Designing a minibinder against a DUF484 domain-containing protein

This site asks a binder to cover a long spread of leucine, isoleucine, valine and methionine side chains while also accommodating the arginines, glutamates and histidines among them. Burying the nonpolar groups is favorable, but a polar group that loses its water needs a partner in return. The surface is mostly helical and belongs to a DUF484 domain-containing protein from Cereibacter changlensis.

Target sequence: MQDNEEIRDRLRSTLGEIPTALLPLIERHQDNLRLLVETLNRAGHPPDVVRESVRDLMAAHENDILAALDGMESK

Starting design, a 93-residue minibinder: MEEEAFISAEDILKEYLEEMMKLIARLLKKLKKAIEKGSSSSAKSFIIVIKSAIYQFYIIMEDVEVNRVFNDLLKEDLEKLISAFEKLEKKVK

Predicted structure:
Amino acid sequence: MQDNEEIRDRLRSTLGEIPTALLPLIERHQDNLRLLVETLNRAGHPPDVVRESVRDLMAAHENDILAALDGMESK
Amino acid sequence: MEEEAFISAEDILKEYLEEMMKLIARLLKKLKKAIEKGSSSSAKSFIIVIKSAIYQFYIIMEDVEVNRVFNDLLKEDLEKLISAFEKLEKKVK
Repeated sequence: MQDNEEIRDRLRSTLGEIPTALLPLIERHQDNLRLLVETLNRAGHPPDVVRESVRDLMAAHENDILAALDGMESK
Repeated sequence: MEEEAFISAEDILKEYLEEMMKLIARLLKKLKKAIEKGSSSSAKSFIIVIKSAIYQFYIIMEDVEVNRVFNDLLKEDLEKLISAFEKLEKKVK
């Protein structure tokens, strides 16, 4: 679907300036998600384990976001 | 799925995208609170993070093999969240 790819590129271009404080956590989160998908997919985990693992990933990401926000408020 | 005991990558990413929608909604609540408190600096920080989260959501949705199904089901919900965000962003600036 070329429409979706075009929208994706426009959004990426709009967010081209990401504050330094957010870059590490964004990249870390993407890496953690990729690793989680590979690990759970290969291991054949039950749906409940997958759901809990995803929620744990999101909780860690949210904590990182909140910590970064505190830093940005202080400059 | 239970018969095979396998969870596909698309099922894992489906769970992730649902949780990401919840995170964006929680961040919107925090932005709303920052606006109500008159904390312009905090509100601007939440705006940036919410934009990044929406962008991450969209990129991941485009990369999953099930983007067609997710696009049909979650696109409406995401558009509602974006609309709510845009209304809040307008109040900060």

All structures and outcomes here are computed, with the effect of each substitution inferred from a predicted complex and never measured. Each variant is made from the best design so far, and only improvements are carried forward.

The first variant is L23I, in binder helix 1. Of the two, the starting design and this variant, neither is predicted to be the better binder. Isoleucine lies against the target's M58 and E62 just as leucine does, so the position of the branch seems to matter little. Leucine stays.

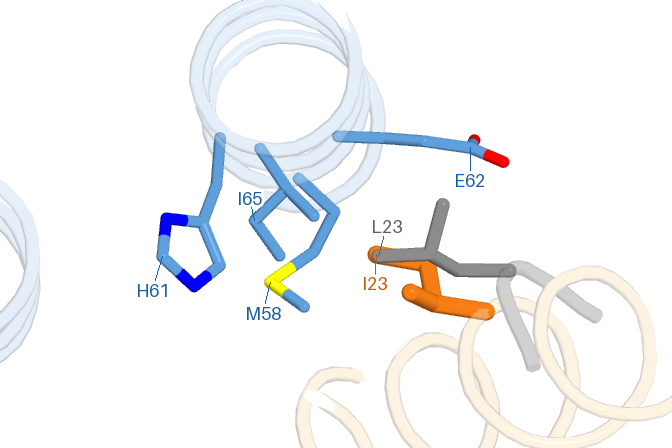
L23I beside target M58, H61, E62 and I65, with the old side chain gray, the new one orange and the target's residues blue. These views use one predicted model apiece and draw its polar contacts as dashes; the text counts only contacts that most of the models share.

If A9E is made, in the loop before helix 1, binding is predicted to be better. The alanine makes a backbone hydrogen bond to target N41, whereas the glutamate rests against target V37. Binder I7 also leaves target P47, and binder I12 leaves target V50. The loop may be settling differently, but no salt bridge appears and the contacts do not clearly explain the gain. A9E is carried forward.

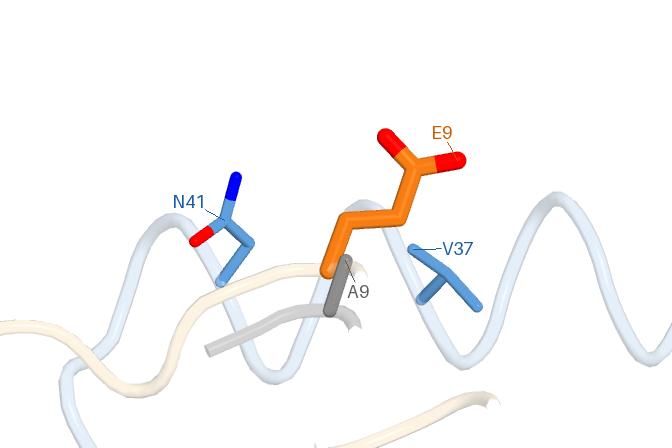
A9E with target V37 and N41.

The way I read the prediction, S45L in helix 2 is a non-event for binding. Serine only grazes the target's L69, M72 and E73, while leucine sits properly against L69 and M72. That is a sensible hydrophobic match, yet it brings no evident benefit here and is set aside.

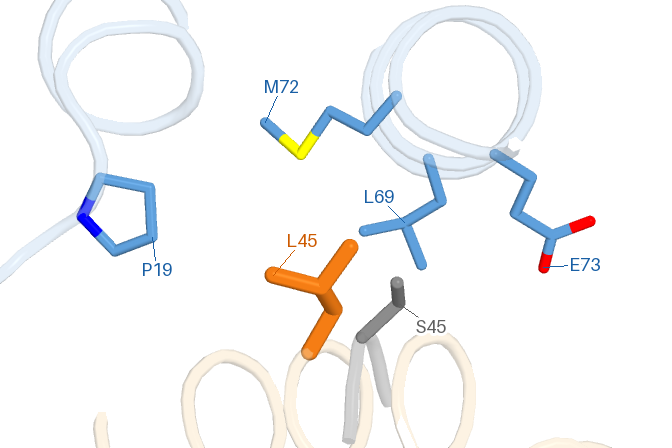
S45L with target P19, L69, M72 and E73.

Given I7T, Y16H and S42K together, the binder is expected to bind no differently. Threonine keeps the loop's contact with target V50. In helix 1, histidine preserves the tyrosine's hydrogen bond to target H29 and its packing against L33 and M58, suggesting that another polar ring can serve. In helix 2, lysine gives up the serine's hydrogen bond to target E73. These effects could offset one another, and none of the substitutions is kept.

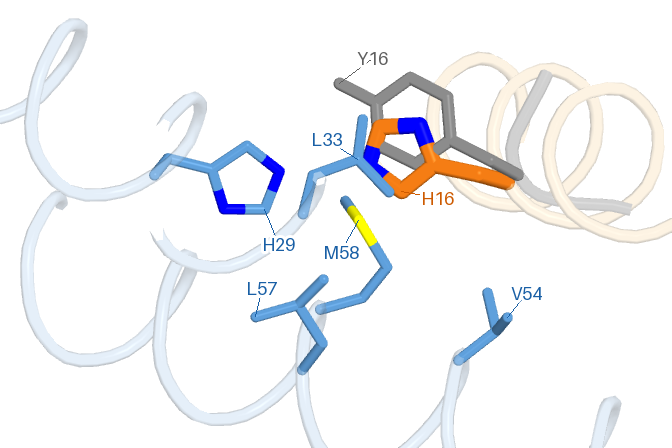
Y16H with target H29, L33, V54, L57 and M58.

The predicted consequence of M61L, near the end of helix 2, is preserved binding. In this design the methionine only brushes target N4, and leucine finds no lasting partner, so there is little contact to lose. Methionine remains.

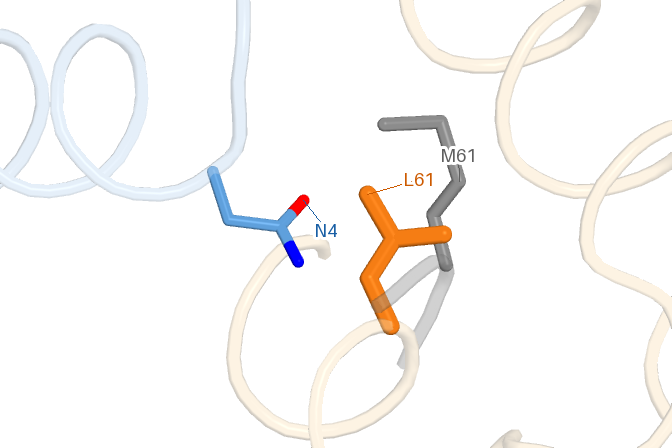
M61L with target N4.

Between the best design so far and the S8Y variant, the better predicted binder is the variant. Serine at this loop position skims target N41, and tyrosine has no consistent contact in this model. The gains are next door, where binder D11 hydrogen-bonds to target H45 and both D11 and I12 pack against it, although binder I7 and L23 lose target V50 and M58, respectively. I infer an indirect effect on how the loop and the start of helix 1 sit. S8Y joins A9E.

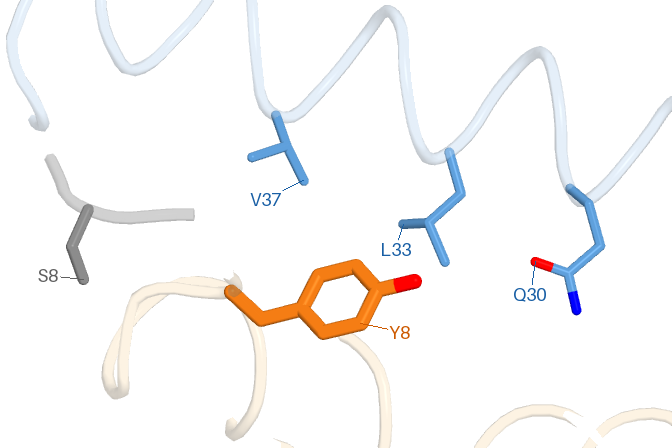
S8Y with target Q30, L33 and V37, the old binder laid onto the new pose.

If S45L, V49G and I82L are made together, binding is expected to improve. In helix 2, L45 covers target L69, M72 and E73, while glycine gives up most of the valine's packing against I65 and L69. The neighboring binder I48 leaves target P19 and gains L69. In helix 4, L82 meets the same target R10, L11 and T14 as isoleucine. Removing the valine may let helix 2 seat differently, but although S45L alone was neutral, the credit cannot be assigned to any one substitution. All three are carried forward.

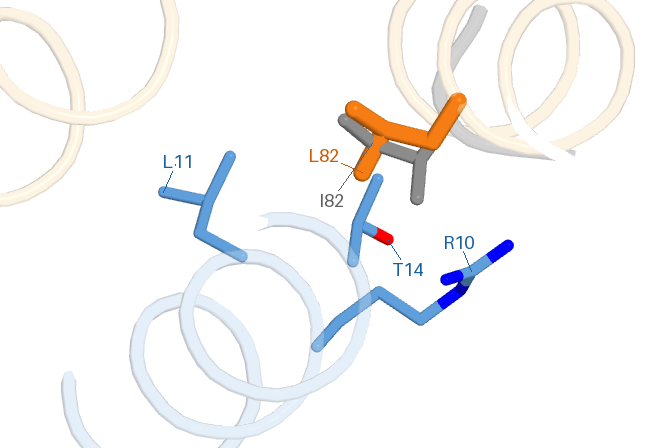
I82L with target R10, L11 and T14.

As I see it, E15Q in helix 1 leaves predicted binding where it is. Glutamate and glutamine both lie along target R51 and V54, so the negative charge appears dispensable despite the nearby arginine. The design keeps E15.

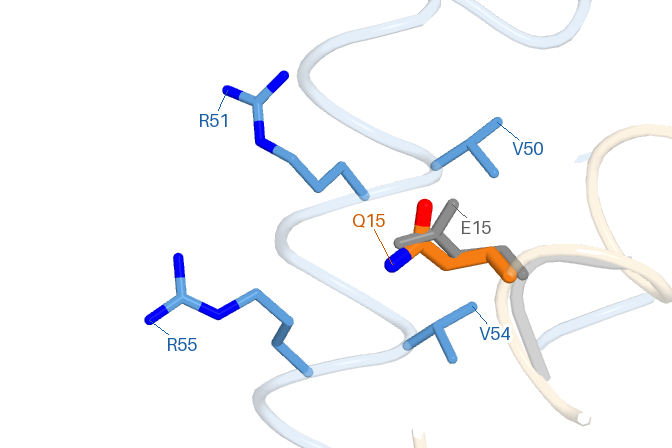
E15Q with target V50, R51, V54 and R55.

If the binder is given Y16F, L27F and Y58L, it is predicted to bind worse. Lacking the hydroxyl, F16 loses the hydrogen bond to target H29 and retains only L33 and M58 as packing partners. Farther along helix 1, F27 gains target E62, I65 and L66, and in helix 2, L58 keeps the tyrosine's contacts with target R8, L11 and R12. I suspect position 16, since the tolerated histidine kept that hydrogen bond, but the other substitutions may contribute. All are dropped.

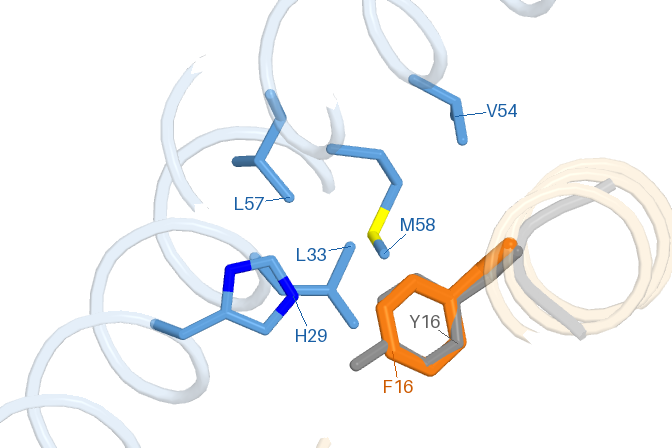
Y16F with target H29, L33, V54, L57 and M58.

The computed consequence of I54K, F70M and E86N is weakened binding. In helix 2, I54 packs against target L11 and L15, whereas lysine reaches only T14. The loop residue F70 touches target I7, and methionine does not. In helix 4, asparagine loses the glutamate's salt bridge to target R10 and hydrogen bond to T14. Each substitution removes complementary chemistry along the target's first helix, so any could be responsible, and none is kept.

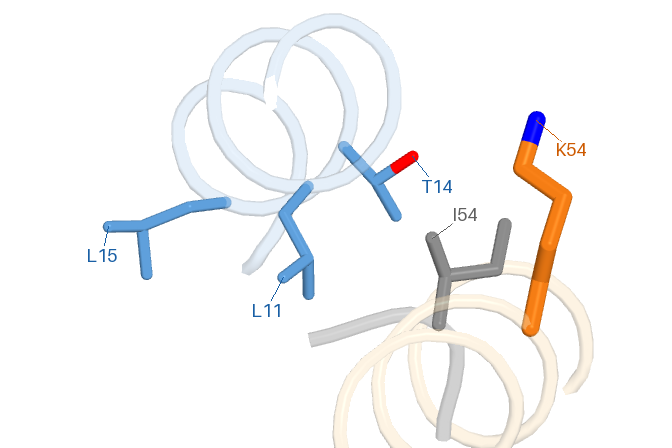
I54K with target L11, T14 and L15.

Of the best design so far and the L82W variant, the former is predicted to bind better. Tryptophan keeps target R10 and L11 but loses T14. Binder K51 also loses its hydrogen bond to the backbone of target L15 and its packing against L15 and P19. Some contacts form elsewhere, but the indole is probably too bulky for a space that accepts leucine or isoleucine. L82 stays.

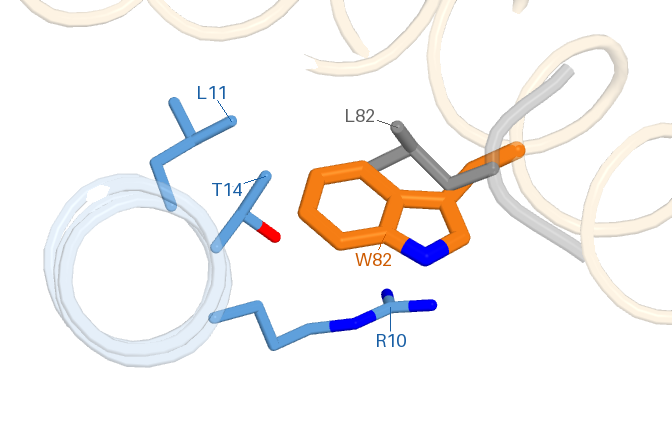
L82W with target R10, L11 and T14.

With L78V in helix 4, binding is expected to be comparable. Leucine reaches target L11, while the shorter valine scarcely reaches I7. The loss may be tolerable because binder I54, F57, Y58 and L82 also surround L11. The leucine is retained.

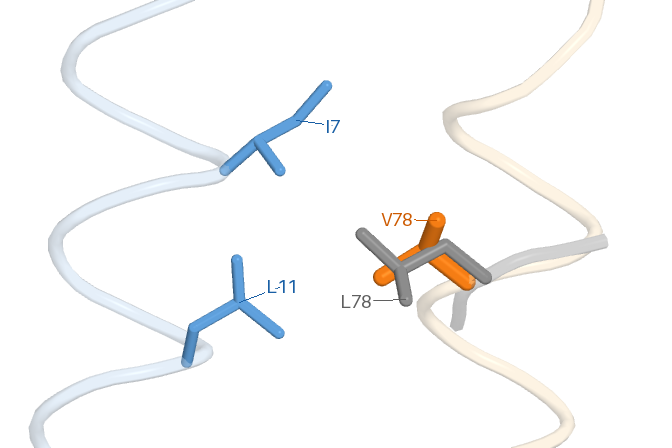
L78V with target I7 and L11.

I read E15I as neutral for modelled binding. Isoleucine keeps target R51 and V54 and adds V50, but binder E9 and D11 lose hold of target H45. This may be an even trade, and with E15Q it suggests that position 15 is permissive. The substitution is not taken up.

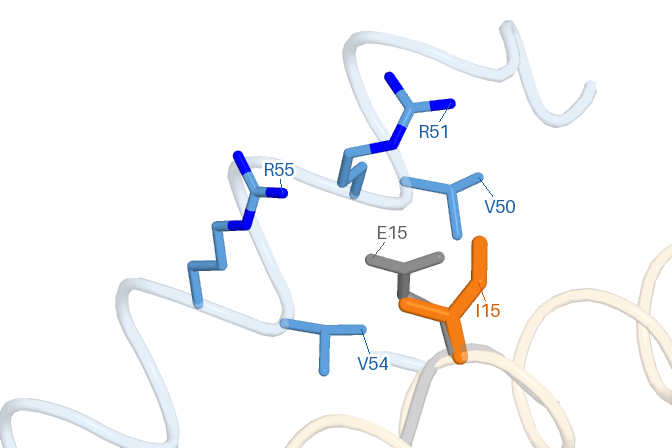
E15I with target V50, R51, V54 and R55.

Given K75R in helix 4, the binder is predicted to bind much as before. Lysine hardly meets target Q2, whereas arginine forms a salt bridge with E6 and leans on I7. An ion pair at the edge of an interface often barely repays the cost of displacing water, which may be the case here. K75 remains.

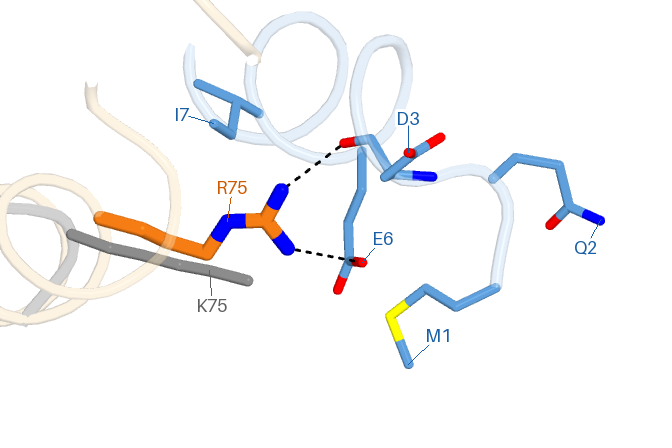
K75R with target M1, Q2, D3, E6 and I7.

The expected consequence of E9V is preserved binding. The glutamate now rests on target H45, while valine only grazes N41, and binder D11 loses H45 as well. The earlier gain from A9E therefore need not reflect charge, and the H45 contacts look dispensable at this stage. The design keeps E9.

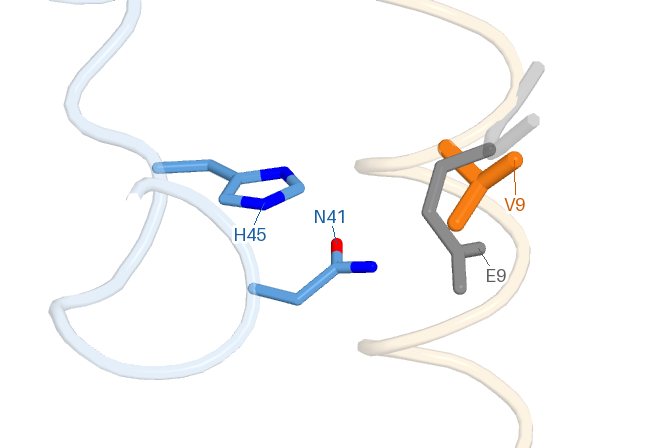
E9V with target N41 and H45.

Between the best design so far and a variant with M61K, V66N and N67E, the prediction favors the existing design. By now M61 packs against target N4, I7 and R8 and makes a backbone hydrogen bond to N4, while lysine makes only glancing contacts. In helix 3, V66N removes a faint touch on target N4, and N67E removes a hydrogen bond to N4 and packing against D3 and N4. Lysine may suit the methionine's niche poorly, and target D3 may repel the glutamate, but these effects cannot be separated. The variant is discarded.

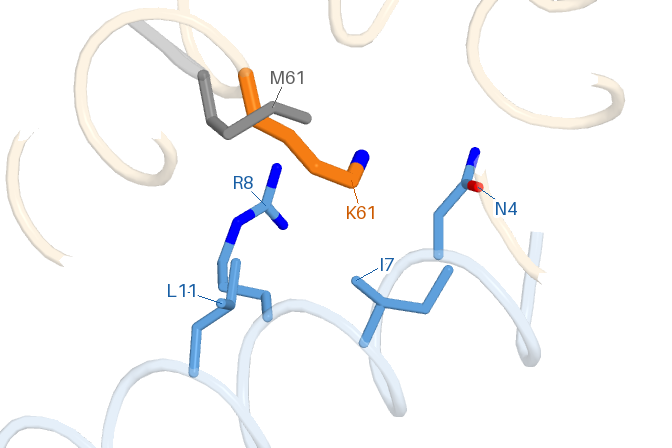
M61K with target N4, I7, R8 and L11.

If G49I is made, binding is predicted to be poorer. Isoleucine packs against target L22, I65 and L69, which glycine hardly reaches, but binder R26, I48 and K51 lose packing against target E62, L69 and P19, respectively. My inference is that a branched side chain here props helix 2 away from its preferred position, which also fits the gain in the variant that removed valine. Glycine stays.

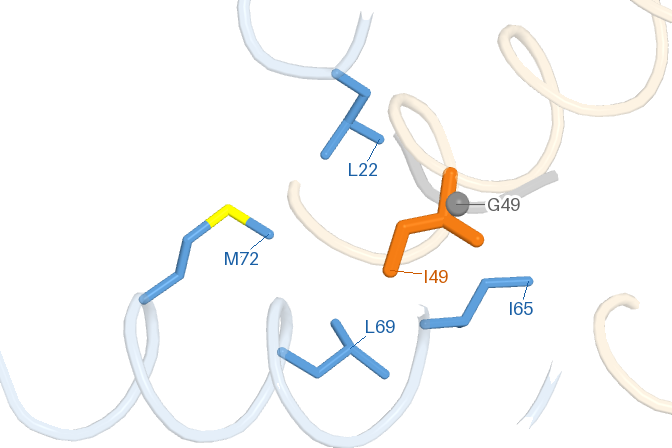
G49I with target L22, I65, L69 and M72.

To my eye, E19K in helix 1 makes no real difference to predicted binding. The salt bridge to target R55 disappears, but lysine lies across V54, R55 and M58 as glutamate does. Tolerance of a charge reversal suggests that the aliphatic stem matters more than the tip. E19 is retained.

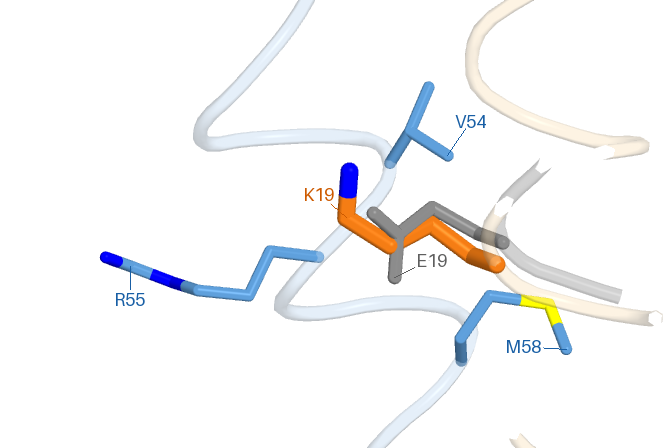
E19K with target V54, R55 and M58.

If the binder is given S83T, in helix 4, it is expected to bind no differently. Serine hydrogen-bonds to target R10, and threonine makes no persistent contact. That bond may be redundant, since binder E79 and E86 already pair with R10. Serine stays.

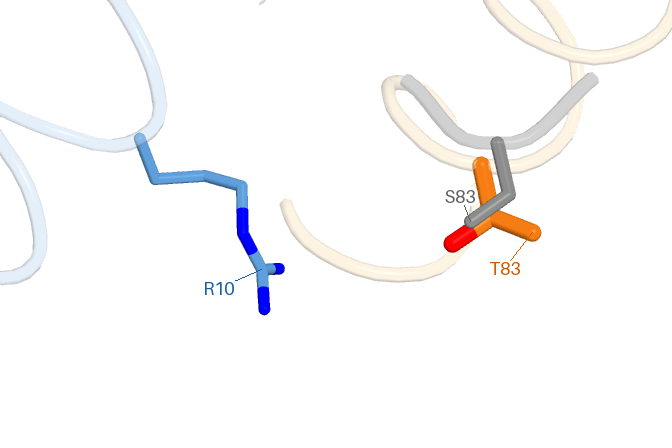
S83T with target R10.

The best design overall carries S8Y, A9E, S45L, V49G and I82L. It is predicted to bind far better than the start, and its interface is modelled with confidence.

Final sequence: MEEEAFIYEEDILKEYLEEMMKLIARLLKKLKKAIEKGSSSSAKLFIIGIKSAIYQFYIIMEDVEVNRVFNDLLKEDLEKLLSAFEKLEKKVK

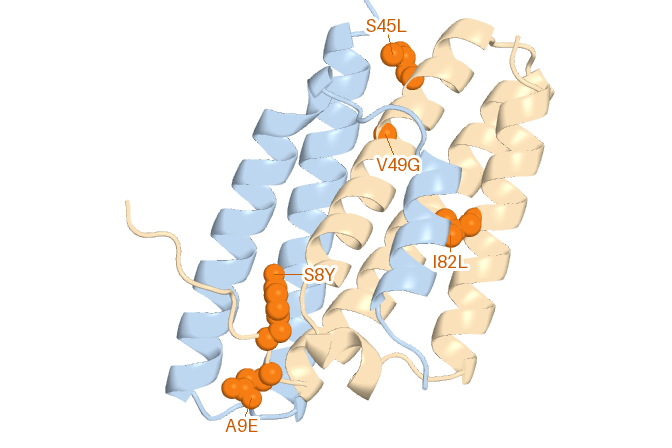
The whole final complex, with the target pale blue, the binder pale orange and the side chains that differ from the start as orange spheres.

Along the target's first helix, the predictions favor nonpolar cover bordered by polar partners. Binder I54, F57, Y58, M61, F70 and L82 cover the strip formed by target I7, L11, T14 and L15, while binder E86 pairs with R10 and binder N67 hydrogen-bonds to N4. Position 82 does best with a medium aliphatic side chain, and tryptophan should be avoided. Variants that put lysine at 54 or 61 while also replacing one of those polar partners fare worse, though the individual costs are unresolved.

At the patch formed by target L22, I65, L69 and M72, the favored arrangement is glycine at binder position 49, with L45 and I48 supplying the packing. Filling that position with isoleucine weakens predicted binding despite the added local contact. On binder helix 1, position 16 appears to want a ring that can hydrogen-bond to target H29 while covering L33 and M58, and position 23 accepts leucine or isoleucine. The preceding loop favors tyrosine at 8 and accepts glutamate or valine at 9.

Positions 15, 19, 75, 78 and 83 tolerate the substitutions tried, and adding or removing a salt bridge at 75 or 19 changes little. What the predictions favor is nonpolar side chains sized to let the helices lie together, with the polar partners of target N4, R10 and H29 kept in place.